The surface that the binder covered was a patch of helices and neighboring loops, partly hydrophobic and partly charged, on a DUF4287 domain-containing protein from the Terrabacteria group. The structures and binding outcomes below all came from computation, not from experiment.

The target sequence: MTRQKSFKQRVRTRMDKTGESYTAARAHLVGRGGEPTAPEPATTTAGPASERPAATPPTTAAISSRVSDEALRRGTGRGYDAWFALLDAWKATERTHTEMAAWLVGEHGVGGWWAQTVTVAYEQARGLRVPGQKKDGFSCTVSRTIDVPAERAFAAVAEEAGRERWLRGHALSVRTANAPKRLRADFDAGTRLAFEFTAKGPAKTVVALEHSKLADAEETARSKALWRERLGRLKALLEQDPS

The starting binder, a helical miniprotein of 74 residues: SEEEERKRQKIYVKIAKEMLPTLKIIAKSKNPEAKEKAEIMILIYEYFSELGPIDEEDFNILENLYDEVLETAQ

The two are predicted to dock like this:
């Protein structure tokens, strides 16, 4: 019986309908349930218009929708509420995924498979890892197929004169280049670019870009949209350039 | 740089061409424990992949989980 809902929706649904295995899933969203964790009443800006102070959880289905509290108790000796309370008391929200899993194994004797399951469930319940987040900052990827040889696509990115035609007004400083395959550069505001050029034929190249060291999820989404536009301009330029 | 690219490509190939197809088969099996583990592992993979490209640390976690699913399914 497979059900797919976002972890965020499942936690909130369970908070509303029952308190059975998810008092912990409720506890840290409890400001919505009238718990006095907020000095200003939650009624000030409970709506979506206020920017969420906590990270928004991913939209993937929650582990708690597939692993019942009873199954977790059989596998680990405790249910979700108990594990989440222990993790909260240990201040797991300030620690890494690997630290949490290792702590569950080492301090509580949880088997490795279950330690990963509990860790993911906790991260989902607390919104700890957000889309785009990596240990060295946020990143996104964009790709585009361009009907030119890889050498032409590479030159249009690697050479300043080439960039002037489609990427004006940006600081791009090439750090390394392996023509015509790969280029890495520093970009605006201390961010990084990694381009890959994959030839799919004599006049067909996939241009893939990773933009990394972004500050947060909102900047990452903006970057992805902007790079989609920029690579679209590059495609139009190269495919219509008589030279 | 090129070593990082090679590692990323190896990760992509292992996940896309071996792990996910195998997990999807096991998720339809009659072994209830293996089925459940495969279904949960697909959810963990989806969670990691939504965060961004799978890095080496998350891939090691996925490899360990995959091995356990295979052991359970035998």
């Amino acid at each position: 019986m497979t059900r797919q809902k976002s972890f965020k929706q499942r936690v909130r649904t369970r908070m509303d309908k029952t308190g059975e295995s998810y008092t912990a899933a409720r506890a840290h969203l409890v400001g919505r349930g009238g718990e006095p964790t907020a000095p200003e009443p939650a009624t000030t800006t409970a709506g979506p218009a206020s920017e969420r102070p906590a990270a928004t959880p991913p939209t993937t289905a929650a582990i708690s929708s597939r692993v019942s509290d009873e199954a977790l108790r059989r596998g680990t000796g405790r249910g979700y509420d108990a594990w989440f309370a222990l993790l909260d008391a240990w201040k797991a929200t300030e620690r890494t995924h690997t630290e949490m899993a290792a702590w569950l194994v080492g301090e509580h004797g949880v088997g490795g498979w279950w330690a990963q399951t509990v860790t993911v469930a906790y991260e989902q319940a607390r919104g700890l890892r957000v889309p785009g987040q990596k240990k060295d900052g946020f990143s996104c990827t964009v790709s585009r197929t361009i009907d030119v040889p890889a050498e032409r696509a590479f030159a249009a990115v690697a050479e300043e004169a080439g960039r002037e035609r489609w990427l004006r007004g940006h600081a791009l400083s090439v750090r390394t280049a392996n023509a015509p395959k790969r280029l890495r550069a520093d970009f605006d505001a201390g961010t990084r670019l990694a381009f890959e050029f994959t030839a799919k034929g004599p006049a067909k190249t996939v241009v893939a870009l990773e933009h990394s060291k972004l500050a947060d999820a909102e900047e990452t989404a903006r970057s992805k949209a902007l790079w989609r536009e920029r690579l679209g301009r590059l495609k139009a330029l190269l495919e219509q350039d008589p030279s | 740089s090129e070593e990082e690219e090679r590692k990323r490509q190896k990760i992509y190939v292992k996940i896309a061409k071996e792990m996910l197809p195998t997990l999807k088969i096991i998720a339809k099996s009659k072994n209830p424990e293996a089925k459940e583990k495969a279904e949960i592992m697909i959810l963990i993979y989806e969670y990691f992949s939504e965060l961004g490209p799978i890095d080496e640390e998350d891939f090691n976690i996925l490899e360990n989980l995959y091995d356990e699913v295979l052991e359970t399914a035998q």

The binder's second helix lay against target residues Ile63, Arg66, Val67 and Val120, and its third ran past the target's Trp113 and Gln116. Each step mutated the running best, initially this starting design, and was compared with it.

When L51V/D55A was introduced, predicted binding stayed about the same, and the pair was set aside. At the end of helix 2, binder Leu51 had rested on target Arg129 and Val130 and hydrogen-bonded, backbone to backbone, with Gly132 and Gln133. The shorter valine lay against Pro131 and Gly132 instead. Asp55, in the binder's following loop, had only grazed target Lys134, and alanine made no lasting contact. New packing from helix 1 may have offset the losses.

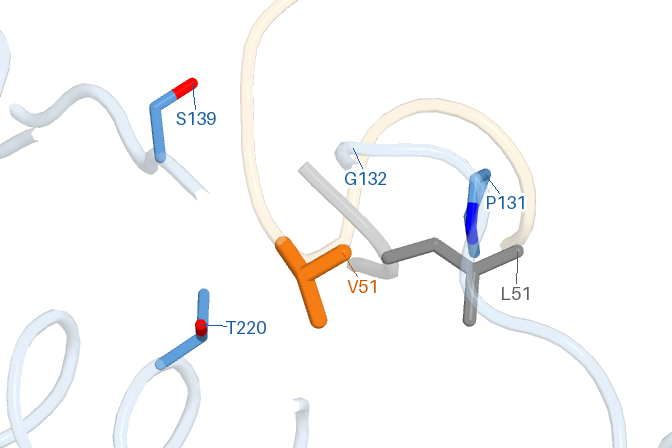
L51V near target Pro131 and Gly132, with the old side chain gray, the new one orange and target residues blue. Throughout, dashed lines are the polar contacts of just the one model drawn; the description keeps to bonds found in a majority of the models.

Predicted affinity after M41A was reduced, so the mutation was discarded. Neither methionine nor alanine at this helix 2 position held a steady contact, but the binder shifted and its Leu51 lost the bond to target Gln133. That loss also occurred in harmless steps, so the contacts did not explain the decline.

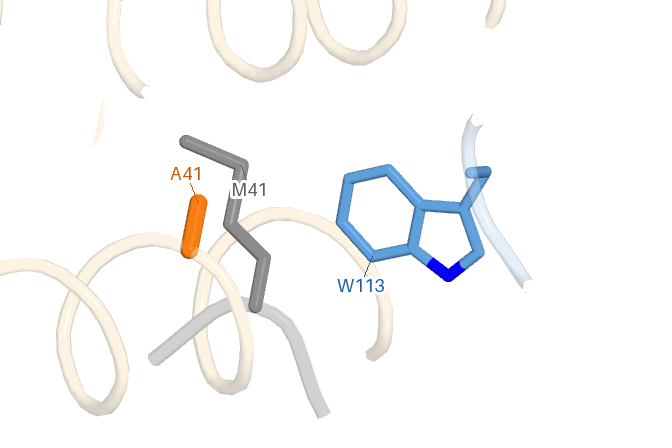
M41A beside target Trp113.

With E4K introduced, modelled affinity held steady, and the starting design remained the running best. Neither side chain at this helix 1 position engaged the target, which probably made the charge reversal easy to tolerate.

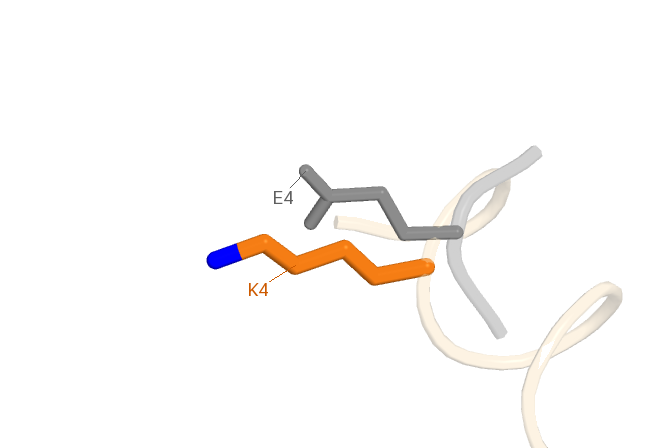
E4K, with no target residue close enough to be drawn.

When E57S was made, computed binding again stayed about level, and it was not kept. Binder Glu57, in helix 3, had hydrogen-bonded to target Thr98, whereas the shorter serine had no stable partner. The bond seemed dispensable, as exposed hydrogen bonds often are when water can replace them.

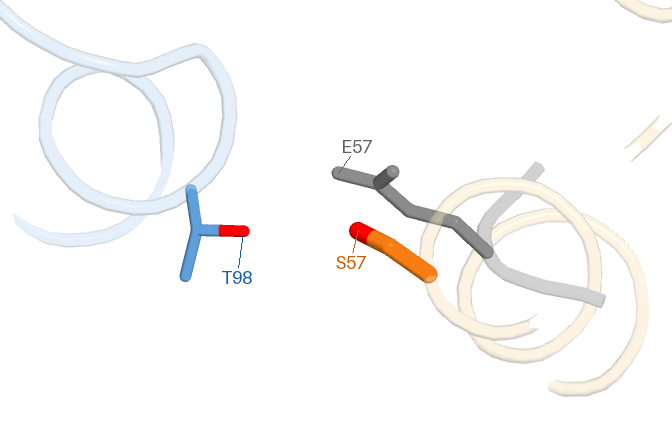
E57S beside target Thr98.

Expected affinity after R8I was essentially unchanged, leaving the running best as it was. Binder Arg8, in helix 1, had formed a salt bridge with target Glu210. Isoleucine made no lasting contact, while binder Ile15 settled onto target Tyr22. Either the bridge contributed little or the new packing compensated.

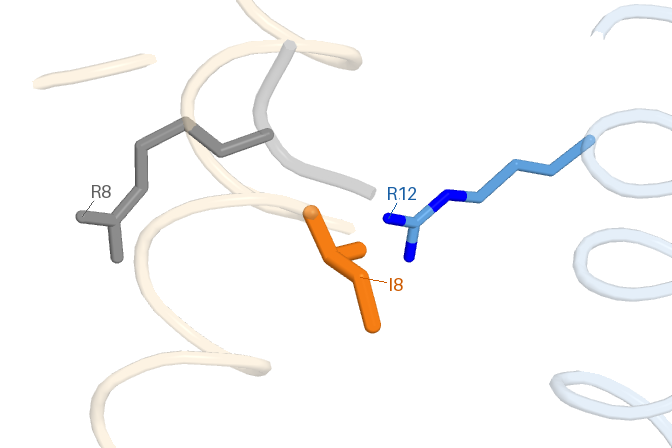
R8I near target Arg12.

With I44A/Y47D introduced, predicted affinity fell sharply, and the pair was rejected. Both helix 2 residues had covered target Val120, and binder Tyr47 had also lain against Gln124 and hydrogen-bonded to Glu123. The variant could not be placed reliably on the target. Trading large side chains for a methyl group and a carboxylate plausibly stripped the hydrophobic center of the interface, though neither mutation could be blamed alone.

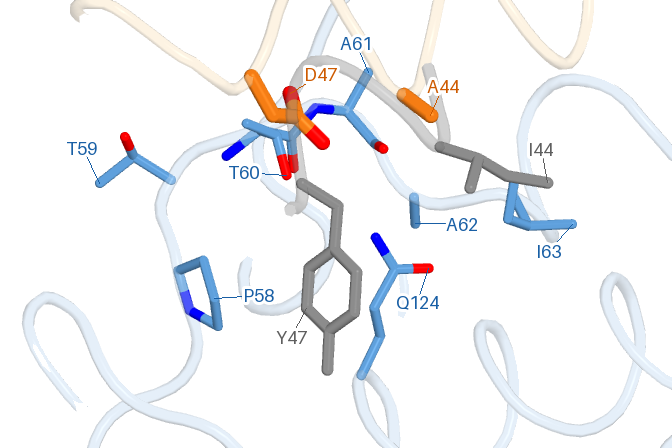
I44A/Y47D laid onto the earlier pose, near target Thr60, Ile63 and Gln124.

When E50D was introduced, modelled binding hardly changed, and it was not retained. Binder Glu50, late in helix 2, had leaned on target Pro58 and Thr60 and hydrogen-bonded to Thr59. The shorter aspartate formed a salt bridge with target Lys8 instead, apparently an even exchange.

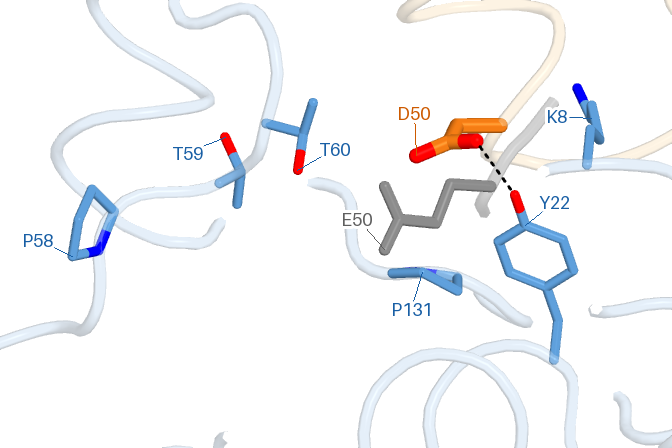
E50D among target Lys8, Pro58, Thr59 and Thr60.

Computed affinity after K37W/L65W was reduced, and both mutations were dropped. Binder Lys37 in helix 2 and Leu65 in helix 3 had flanked target Trp113, with the leucine also touching Gln116. The tryptophans kept those contacts, and binder Trp65 added target Thr117, but binder Ile61 moved from target Gln116 to His97. The combined bulk may have disturbed the fit.

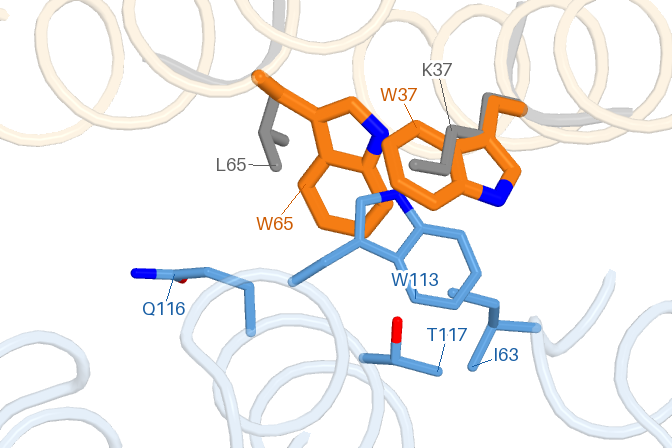
K37W/L65W around target Trp113, Gln116 and Thr117.

With E46S/Y47N introduced, expected affinity fell steeply, so the running best stood. In helix 2, binder Glu46 had merely brushed target Thr60, and serine made no steady contact. Asparagine at 47 still touched target Val120 but gave up the tyrosine's contacts with Gln124 and Glu123. Losing the aromatic ring was the likelier cause, since both variants lacking it fared very poorly, although Tyr47 was never mutated alone.

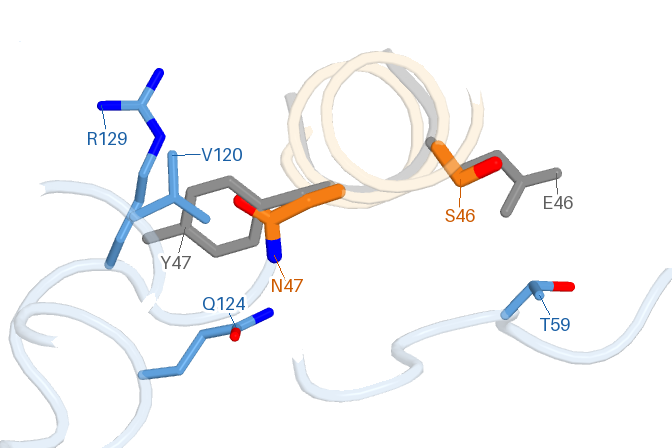
E46S/Y47N near target Thr59, Val120, Gln124 and Arg129.

When E46D was made alone, predicted binding improved, giving a new running best. Aspartate lost the glutamate's faint touch on target Thr60 and found no other partner. The binder shifted, however, so that its Lys10 formed a salt bridge with target Glu196 and its Ile15 met target Met15, while its Arg6 came near the like-charged target Arg184. Any benefit seemed indirect.

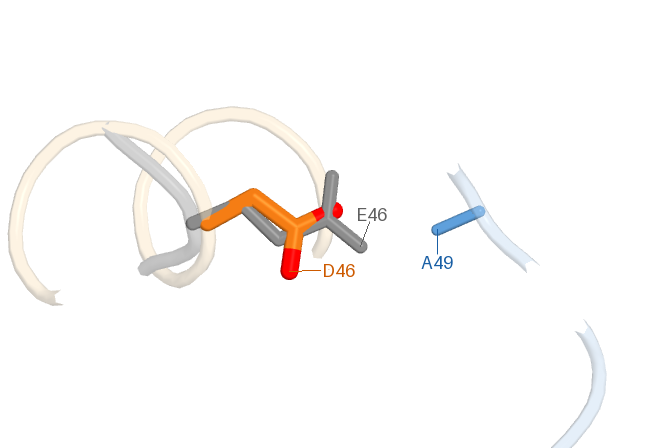
E46D near target Ala49.

Modelled affinity after E39K was reduced relative to the E46D design, which stayed in place. Binder Glu39, in helix 2, had paired with target Arg66 at the start, but in this background neither it nor the lysine held a steady contact. The helix 1 contacts gained with E46D disappeared, suggesting an effect through the overall pose.

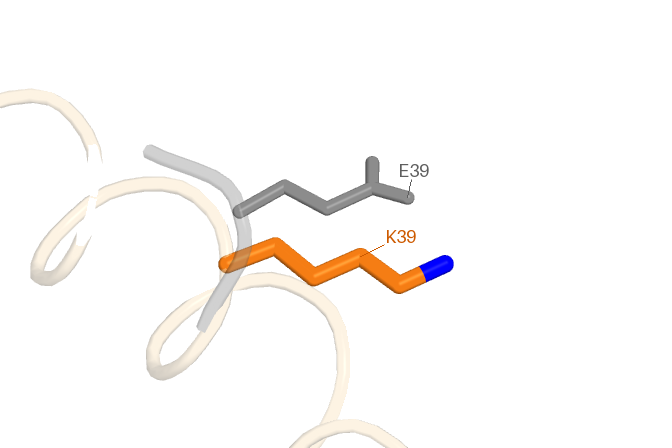
E39K, with no target residue within drawing range.

With E57G/E63L introduced, computed affinity held steady, and the pair was left behind. Glycine, like serine before it, gave up the bond to target Thr98. Further along helix 3, binder Glu63 had lain against target Lys8 and Tyr22, with a hydrogen bond to that tyrosine and a salt bridge to Arg12. Leucine rested on target Phe7 instead. Binder Tyr66 and Asp67 also lost nearby contacts, so this polar network appeared replaceable.

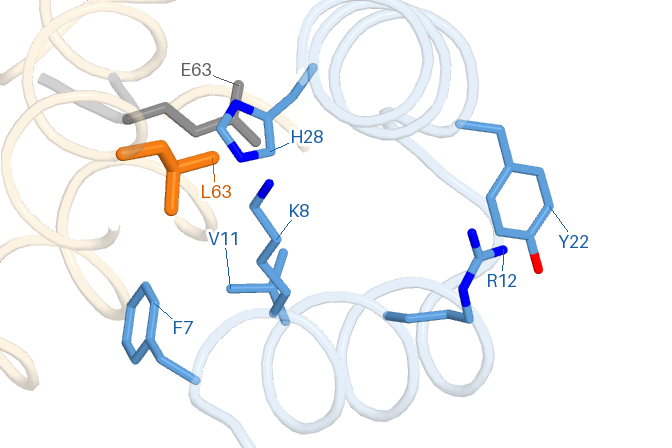
E63L among target Phe7, Lys8, Arg12 and Tyr22.

When V69D was introduced, predicted binding weakened greatly, and it was discarded. Binder Val69, late in helix 3, had sat against target Trp113. Aspartate made no lasting contact, and the bridge from binder Lys10 to target Glu196 was lost as the pose moved. A carboxylate is costly to remove from water, so it probably could not take the valine's place against the indole ring.

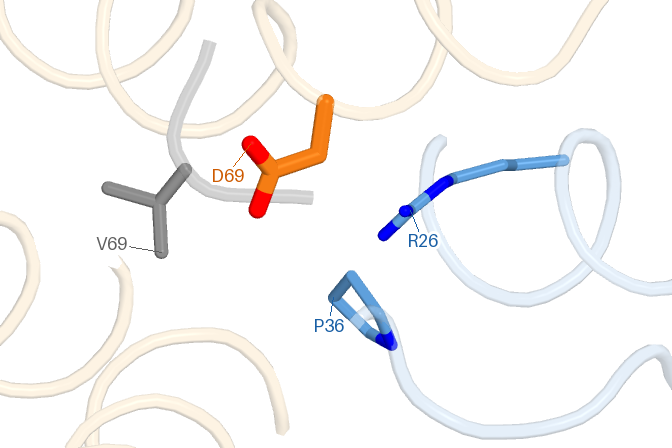
V69D near target Arg26 and Pro36.

Expected affinity after E68F was improved, and the mutation joined E46D in the running best. Binder Glu68, also in helix 3, had touched target Trp113, and phenylalanine covered both Trp113 and Gly112. A flat, nonpolar ring likely suited the indole and the backbone that glycine leaves exposed. Helix 2 also resettled, with binder Leu43, Ile44 and Tyr47 reaching target Ala61, Ile63 and Thr60, respectively. Some contacts were lost, including the hydrogen bond from binder Tyr47 to target Glu123, which was evidently not essential.

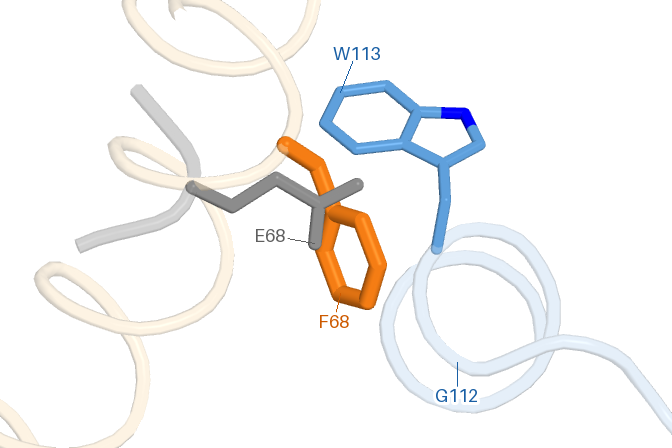
E68F against target Gly112 and Trp113.

With E39K/N64K introduced, modelled affinity rose, and both mutations were kept. Binder Glu39 had regained its salt bridge with target Arg66, which the lysine only skimmed. In helix 3, both asparagine and lysine at 64 just grazed target Gln116. The pose shifted, but these contacts did not explain the gain. E39K alone had been unfavorable in an earlier background and N64K was never tested alone, so neither could take the credit.

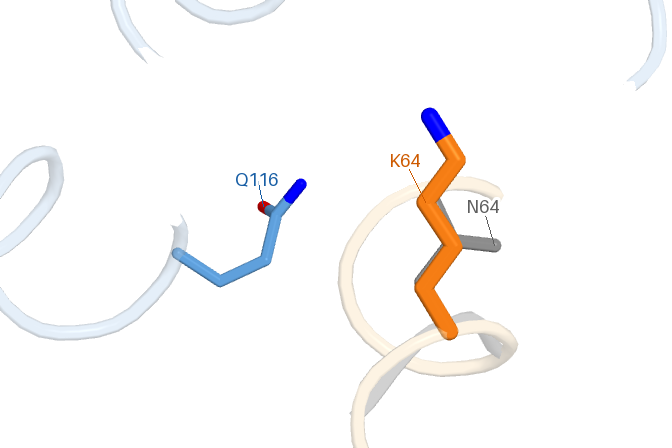
N64K beside target Gln116.

The overall best design carried E39K/E46D/N64K/E68F. It was predicted to bind far better than the start, with a confidently modelled interface.

Its sequence: SEEEERKRQKIYVKIAKEMLPTLKIIAKSKNPEAKEKAKIMILIYDYFSELGPIDEEDFNILEKLYDFVLETAQ

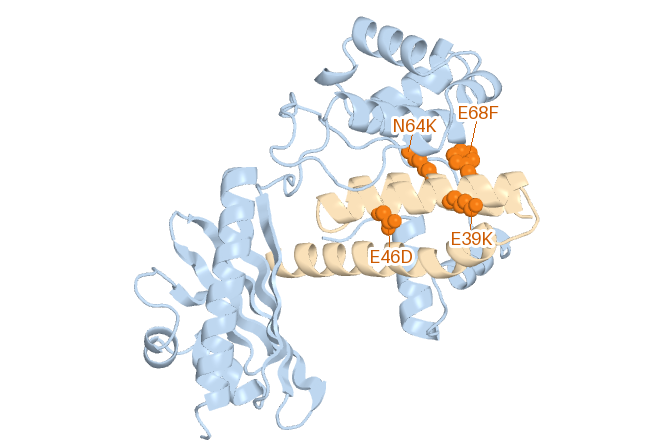
The final complex, with the target pale blue, the binder pale orange and side chains that differ from the start as orange spheres.

Taken together, the predictions favored nonpolar cover for the target's Trp113, supplied by binder Ile40, Leu65, Phe68 and Val69. An aromatic ring suited position 68, whereas aspartate at 69 and paired tryptophans at 37 and 65 were changes to avoid. They also favored large hydrophobic or aromatic side chains at binder positions 44 and 47, over target Val120, with small or short polar replacements faring very poorly in the pairs tried. Binder Leu43 extended this patch onto target Ile63. Methionine was preferred to alanine at 41 and aspartate to glutamate at 46, for reasons that remained unclear.

At the rim, binder Asp55 and Asp58 ended up paired with target Lys134, Asp58 also with Arg129, and binder Lys10 with target Glu196, though none of these bridges was shown to be necessary. Binder positions 4, 8, 50, 51, 55, 57 and 63 tolerated the substitutions tried, so the predictions favored securing the hydrophobic contacts before tuning the polar edge.